# Fitting a Helical Minibinder to NrdR

A surface that mixes hydrophobic side chains, positive charges and exposed backbone poses a chemical problem: a binder must cover the nonpolar parts without leaving polar groups buried and unpaired. The site considered here, on the transcriptional repressor NrdR from Bdellovibrionota, is such a surface.

Target sequence: MYCPSCNAQETKVIDSRHLSDGLAVRRRRECLECGKRFTTYEKLQLQMPVIVKNDKRREPYNREKISKGIYKASQKRPVTTSDLNRLIDEIERALAENFPGEVSAKIVGEVTMQKLYQLDPVAYVRFASFYWSFKDINGFVDSLQKSIEKISISKGKHGEPGQLQQ

Starting binder, 65 residues: SPYDGMSYPELAARGVELHGEYRALMIREYYGLGDDSGEMAAYDRAYDRVRDEWTEVLERLFRAQ

In silico complex, binder last:
């Protein structure tokens, strides 16, 4: 691993830490020439599906787009950056396992909502609100009640990611 | 908080209003804001206010369950 500061070829690992699911390793390194310390990540490269948009255009999967929406929905909520990154890793694994070639953007949104649901119900409702449209109070109350029922079922079924159907 | 004394129907009605405002602000940001710093600052204030109020209503609606 080349030093990012002086381009020396010799660096030593001074710390290694497996991330929660074992699919990545974080390493703290020190350059033997200039003493600069820096962090590297070694991660299993998942084969991510192509995203099919509502207008049928295809684009490559982009983690940063999903992260942006999740972080915005989680503003001022009692969730850590580590919790959010773990949730994104779970989303990516679910997409790679269940949709090896293509997946609709709608399905990606649904998987994301299911994971946020288990993490923080307010973040879930903020994220889902872009897709919800209510004509009256009864529609809002019904959607909120269904969300509460899903929270209860998910907690009782421990770890179930939700069904991914087209 | 003005929401502490509200009944469930009053909280739900307020929730519908705030959802509409929150969604409208998300749509405005999605389609882009201008480069005018005054317009951006006004947007940020409106977004922060609506988000915080809606969060208060949502938390109370969840507790009422």
């Amino acid at each position: 691993m080349y030093c990012p500061s002086c381009n020396a070829q010799e660096t030593k690992v001074i710390d290694s830490r497996h991330l929660s699911d074992g699919l990545a390793v974080r390493r703290r390194r020190e350059c033997l020439e200039c003493g600069k310390r820096f962090t590297t990540y070694e991660k299993l490269q998942l084969q991510m599906p192509v995203i099919v948009k509502n207008d049928k255009r295809r684009e490559p999967y982009n983690r940063e787009k999903i992260s942006k929406g999740i972080y915005k929905a989680s503003q001022k909520r009692p969730v850590t950056t580590s919790d959010l990154n773990r949730l994104i890793d779970e989303i990516e694994r679910a997409l790679a396992e269940n949709f090896p070639g293509e997946v609709s953007a709608k399905i990606v949104g649904e998987v994301t909502m299911q994971k946020l649901y288990q993490l923080d119900p307010v973040a879930y409702v903020r994220f889902a609100s872009f897709y919800w449209s209510f004509k009256d109070i009864n529609g809002f109350v019904d959607s909120l009640q269904k969300s509460i029922e899903k929270i209860s079922i998910s907690k009782g079924k421990h770890g179930e990611p939700g069904q991914l159907q087209q | 908080s003005p929401y502490d004394g509200m009944s469930y129907p009053e909280l739900a009605a307020r929730g519908v209003e705030l959802h509409g405002e929150y969604r409208a602000l998300m749509i405005r940001e999605y389609y882009g804001l201008g480069d005018d710093s005054g317009e951006m600052a006004a947007y940020d204030r409106a977004y922060d206010r609506v988000r915080d109020e809606w969060t208060e209503v949502l938390e109370r609606l969840f507790r009422a369950q």

The binder's first helix lies against target Ser129, Phe130, Trp132 and Ile137. Its second helix meets the target's basic Lys76, Arg77 and Arg126, along with a hydrophobic patch around Val122 and Leu144. Every structure and every effect on binding is a computational prediction, not a measurement. Each variant is made from, and compared with, the best design so far, called the reference.

## 1. I27L

Where I27L is made, the binder's predicted affinity climbs. Both side chains rest against target Phe130 from the first helix, so leucine, which branches farther from the backbone and favors helices, may simply fit better. Other contacts shift too: binder Val16 trades target Phe140 for Phe134, and binder Ala12 reaches target Val141. This variant becomes the reference.

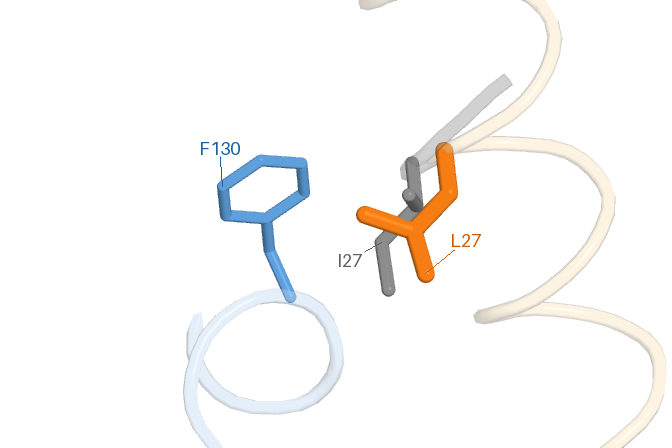
I27L beside target Phe130, with the old side chain gray, the new one orange and the target blue. Only one of the repeated predictions is pictured each time, with dashes for its possible hydrogen bonds; the text follows the consensus of the predictions, so the two can differ.

## 2. H19Q

If the binder carries H19Q, it is expected to bind much less strongly. His19, on the first helix, nestles against target Ser129, Trp132 and Ile137, whereas the glutamine variant has no reliably modelled complex. A flexible amide can form hydrogen bonds but may be unable to replace the packing of a flat ring. His19 stays.

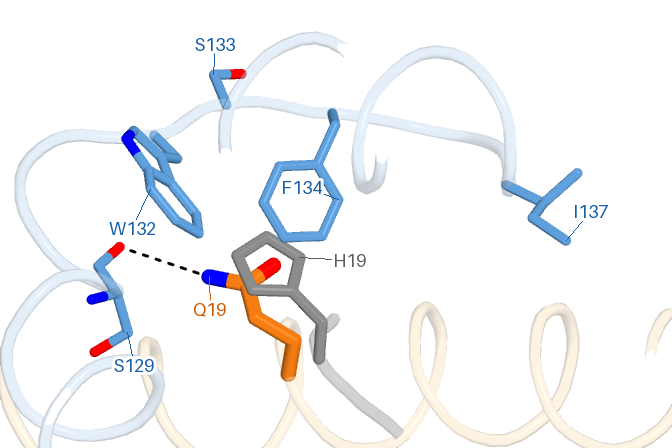
H19Q among target Ser129, Trp132, Phe134 and Ile137.

## 3. L27S

For L27S, the computed result is a large loss of binding relative to the reference. Leu27 covers part of target Phe130; with serine, the binder cannot be placed with confidence. Since isoleucine and leucine both support this contact, serine is probably too small and polar for the aromatic surface. Leu27 is kept.

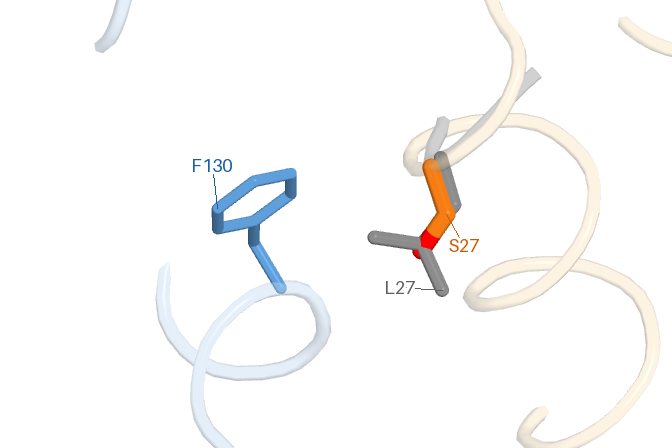
L27S beside target Phe130, with the variant laid onto the reference pose.

## 4. T55Q

With T55Q in place, the binder is predicted to fall far short of the reference. Thr55, on the second helix, hydrogen-bonds to target Arg126. The variant yields no dependable pose, but a plausible explanation is that the longer glutamine carries its polar group past the spot where the hydroxyl meets the arginine. Thr55 remains.

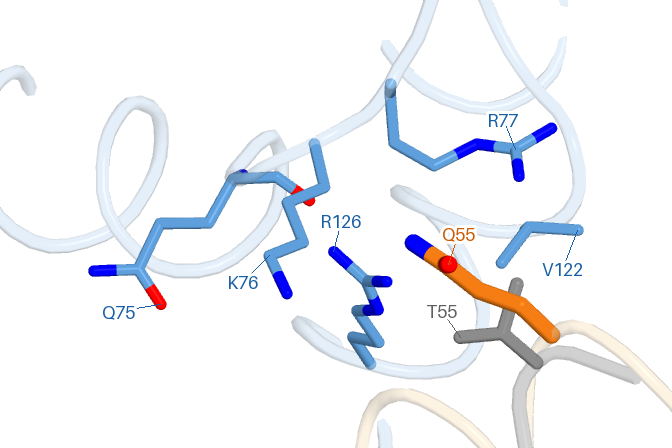
T55Q superimposed on the reference pose, near target Arg77, Val122 and Arg126.

## 5. H19K

Where H19K is made, modelled affinity drops steeply. Histidine's fit against target Ser129, Trp132 and Ile137 gives way to an uncertain binding arrangement. Lysine adds a positive charge, but neutral glutamine also fares badly, so the missing ring is the likelier common cause. The reference is unchanged.

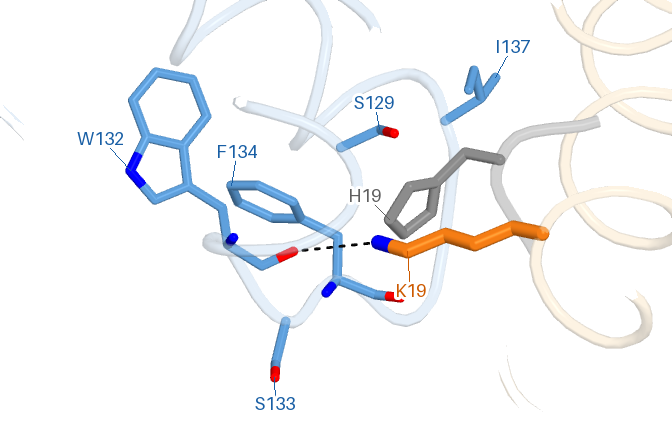
H19K with target Ser129, Trp132, Phe134 and Ile137.

## 6. R23F

If R23F is introduced, the binder is predicted to hold the target far more weakly. Arg23 reaches from the first helix to hydrogen-bond with the backbone of target Phe130 and Trp132. Although these neighbors are aromatic, a phenyl ring offers their backbone no donor, which may be why no convincing complex emerges. Arg23 is retained.

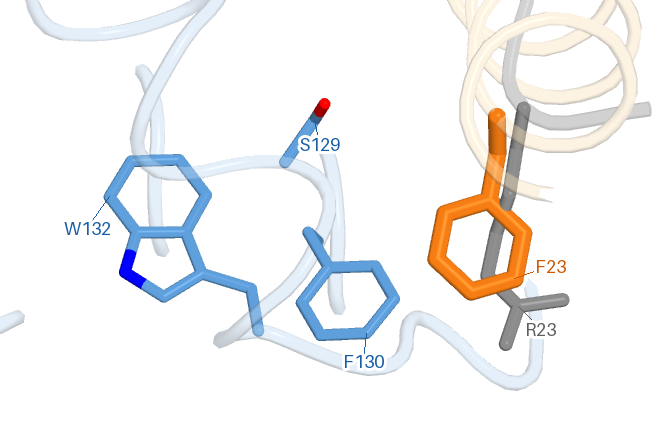
R23F near target Ser129, Phe130 and Trp132.

## 7. E59Y

The binding prediction for E59Y is a heavy loss against the reference. Glu59, on the second helix, forms a salt bridge with target Arg77. The variant's placement is unresolved, but neutral tyrosine cannot supply that charge pairing, which probably accounts for the loss. The mutation is dropped.

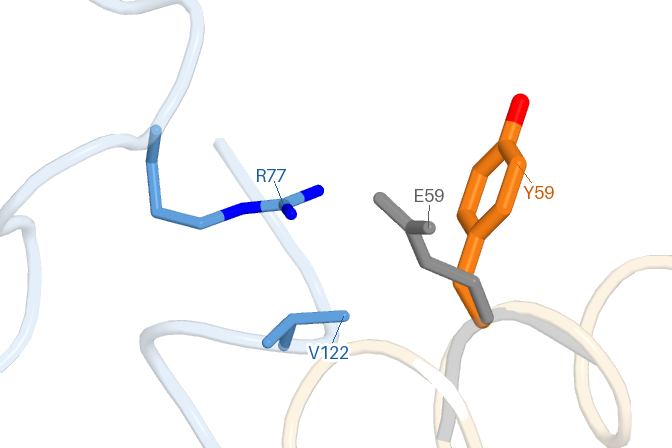
E59Y overlaid on the reference pose, beside target Arg77 and Val122.

## 8. V16F, M26L and R63A

With V16F, M26L and R63A in place, the binder is predicted to outbind the reference. On the first helix, Val16 contacts target Phe134, Ile137 and Asn138, while the larger Phe16 meets Asp136, Ile137 and Phe140. Binder Leu26 keeps methionine's contact with target Phe130 and adds Lys72 and Ser129. Position 63, on the second helix, has no consistent target contact as either residue.

Broader hydrophobic packing may explain the gain, although no single mutation can be credited. All three pass into the new reference.

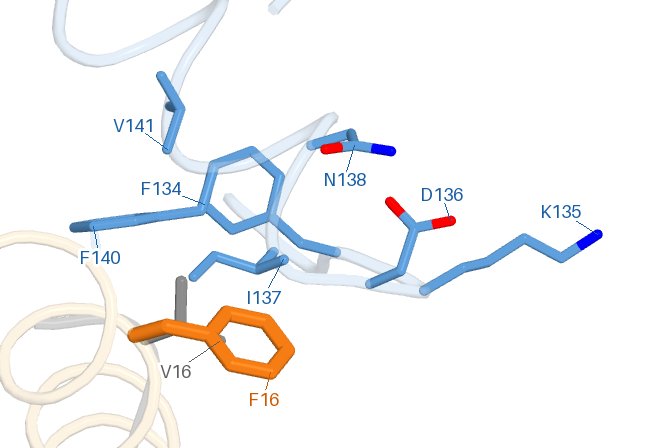
V16F among target Phe134, Asp136, Ile137, Asn138 and Phe140.

## 9. Y47L

Where Y47L is made, predicted affinity falls sharply. Tyr47, on the second helix, lies against target Lys72, which leucine only grazes. The longer aromatic side chain presumably makes a better platform for the lysine's methylene groups. New contacts elsewhere, including binder Leu58 with target Val122, do not compensate, and Tyr47 stays.

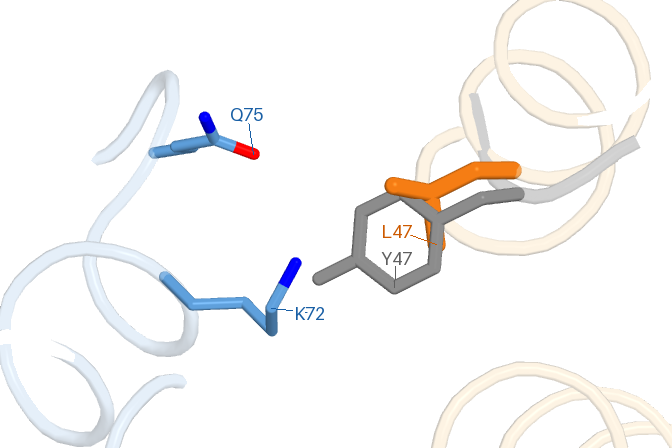
Y47L beside target Lys72 and Gln75.

## 10. R23T

If the binder receives R23T, it is expected to bind far less strongly. Threonine merely brushes target Ser129 and loses arginine's hydrogen bonds to the backbone of Phe130 and Trp132. Binder His19 also loses its bond to the backbone of target Trp132. Together with R23F, this suggests that position 23 needs both reach and hydrogen-bond donors. Arginine is kept.

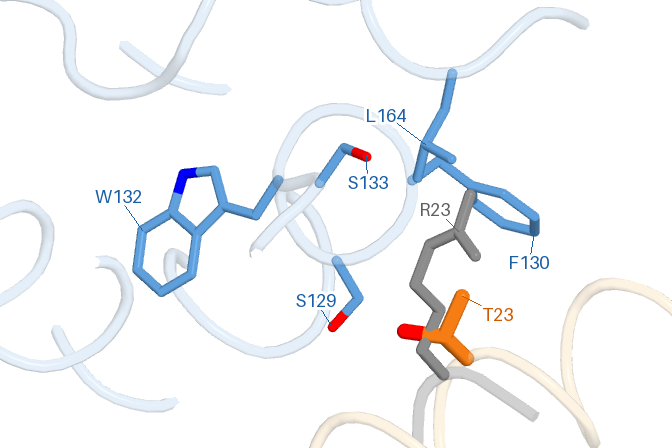
R23T near target Ser129, Phe130, Trp132 and Ser133.

## 11. R51H

For R51H, computed binding shows a large loss relative to the reference. Arg51, on the second helix, sits close to the like charges of target Lys76 and Arg126, yet it packs against both and hydrogen-bonds to Gln75. Histidine touches target Gln75 and Arg126 and bonds to the latter, but gives up the Gln75 bond and the Lys76 contact. Arginine's reach apparently outweighs any repulsion, and it remains.

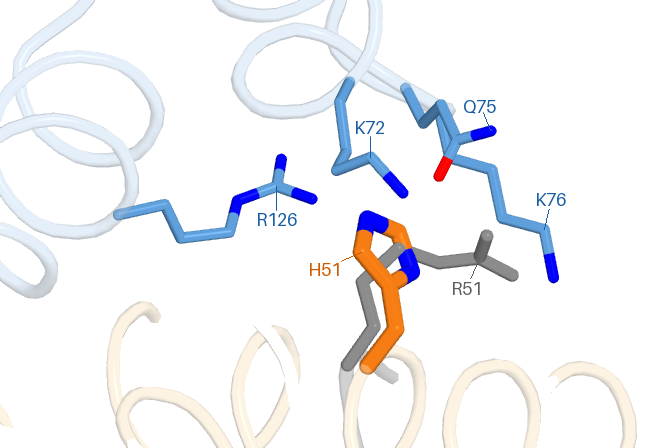
R51H among target Lys72, Gln75, Lys76 and Arg126.

## 12. Y8F

With Y8F in place, the binder is predicted roughly to match the reference. Tyr8, early in the first helix, only skims target Leu144 and Gln145, while phenylalanine settles against Ile148. The hydroxyl seems to matter little at this edge of the interface. The reference keeps Tyr8.

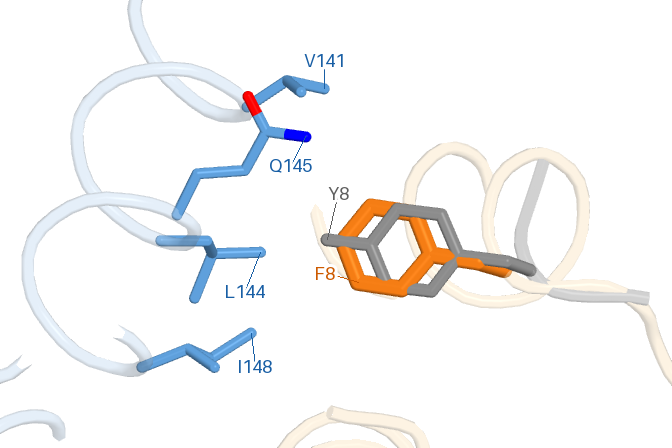
Y8F near target Val141, Leu144, Gln145 and Ile148.

## 13. A12Q, Y30L and F62I

Where A12Q, Y30L and F62I are made together, modelled affinity declines greatly. On the first helix, Gln12 packs against target Val141, which alanine scarcely reaches, but Leu30 loses tyrosine's contact with target Phe130. On the second, Ile62 retains target Pro121, Ile148 and Ile151 but loses Val122. Removing either aromatic ring could be costly, though the three effects cannot be separated. None is carried forward.

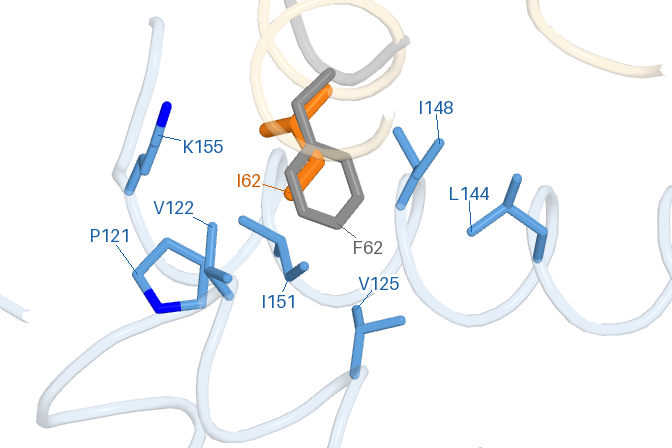
F62I with target Pro121, Val122, Ile148 and Ile151.

## 14. W54F

If W54F is introduced, the binder is expected to bind more strongly. Trp54, on the second helix, contacts target Val125 and Phe140; phenylalanine keeps Phe140 and exchanges Val125 for Arg126. Binder Phe16, Arg23 and Thr55 also gain packing against target Lys135, Trp132 and Arg77, respectively. The smaller ring may let both helices seat more closely. This variant becomes the reference.

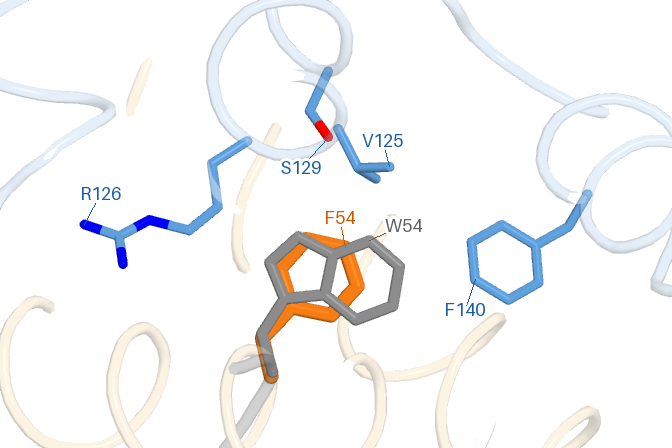
W54F among target Val125, Arg126, Ser129 and Phe140.

## 15. E59W

The predicted result for E59W is a severe loss of binding against the reference. Binder Glu59 both leans on target Arg77 and pairs with its charge, whereas tryptophan leaves the complex poorly defined. As with tyrosine, an aromatic surface seems a poor substitute for the salt bridge. Glu59 stays.

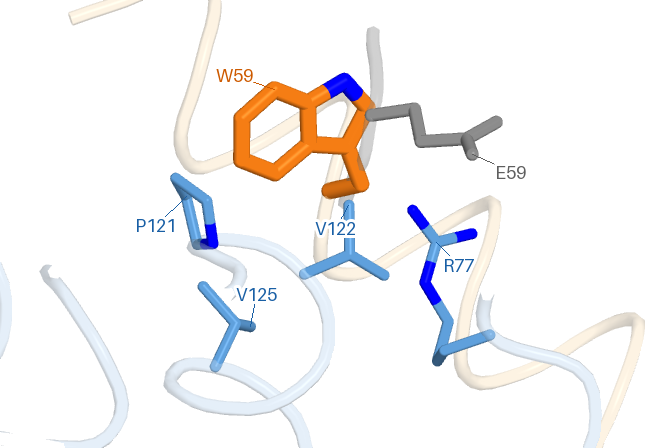
E59W near target Arg77, Pro121, Val122 and Val125.

## 16. F16L

With F16L in place, predicted binding is about level with the reference. Leucine preserves the contacts with target Phe134, Asp136, Ile137 and Phe140, losing that with Lys135. Position 16 therefore seems able to use hydrophobic bulk without an aromatic ring. With no clear gain, Phe16 is retained.

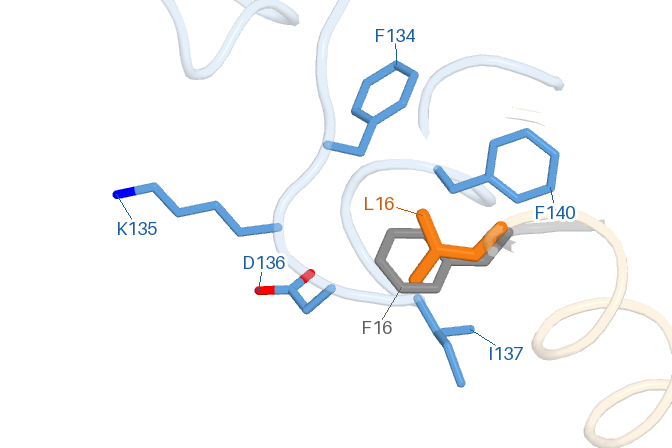
F16L among target Phe134, Lys135, Asp136, Ile137 and Phe140.

## What the target asks of a binder

The best design is variant 14, which carries V16F, M26L, I27L, W54F and R63A. Its interface is confidently modelled, and it is predicted to bind far better than the starting design.

Final sequence: SPYDGMSYPELAARGFELHGEYRALLLREYYGLGDDSGEMAAYDRAYDRVRDEFTEVLERLFAAQ

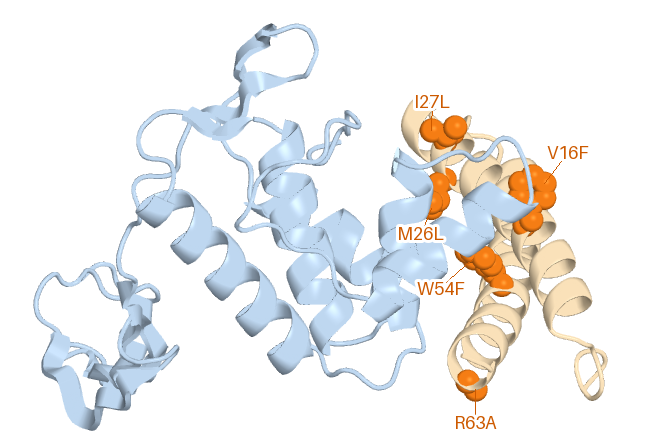
The final complex, with the target pale blue, the binder pale orange and side chains that differ from the start as orange spheres.

On the binder's first helix, the predictions favor hydrophobic packing around specific polar contacts. Phenylalanine or leucine suits position 16, beside target Ile137 and Phe140. Leucine is preferred at 27, where it joins binder Leu26 and Tyr30 around target Phe130. Between these patches, binder His19 and Arg23 supply hydrogen bonds to the target segment from Ser129 to Trp132.

On the second helix, they favor partners for the target's basic residues: Tyr47 against target Lys72, the long Arg51 beside target Gln75 and Lys76, the compact Thr55 at target Arg126, and the acidic Glu59 at target Arg77. Phenylalanine is preferred to tryptophan at 54. Binder Leu58, Leu61 and Phe62 cover the adjoining hydrophobic patch, though none is tested alone.

The predictions argue against a small polar residue at 27, flexible replacements for His19, shorter side chains at 23, 47 or 51, a longer one at 55, and an aromatic ring in place of the charge at 59.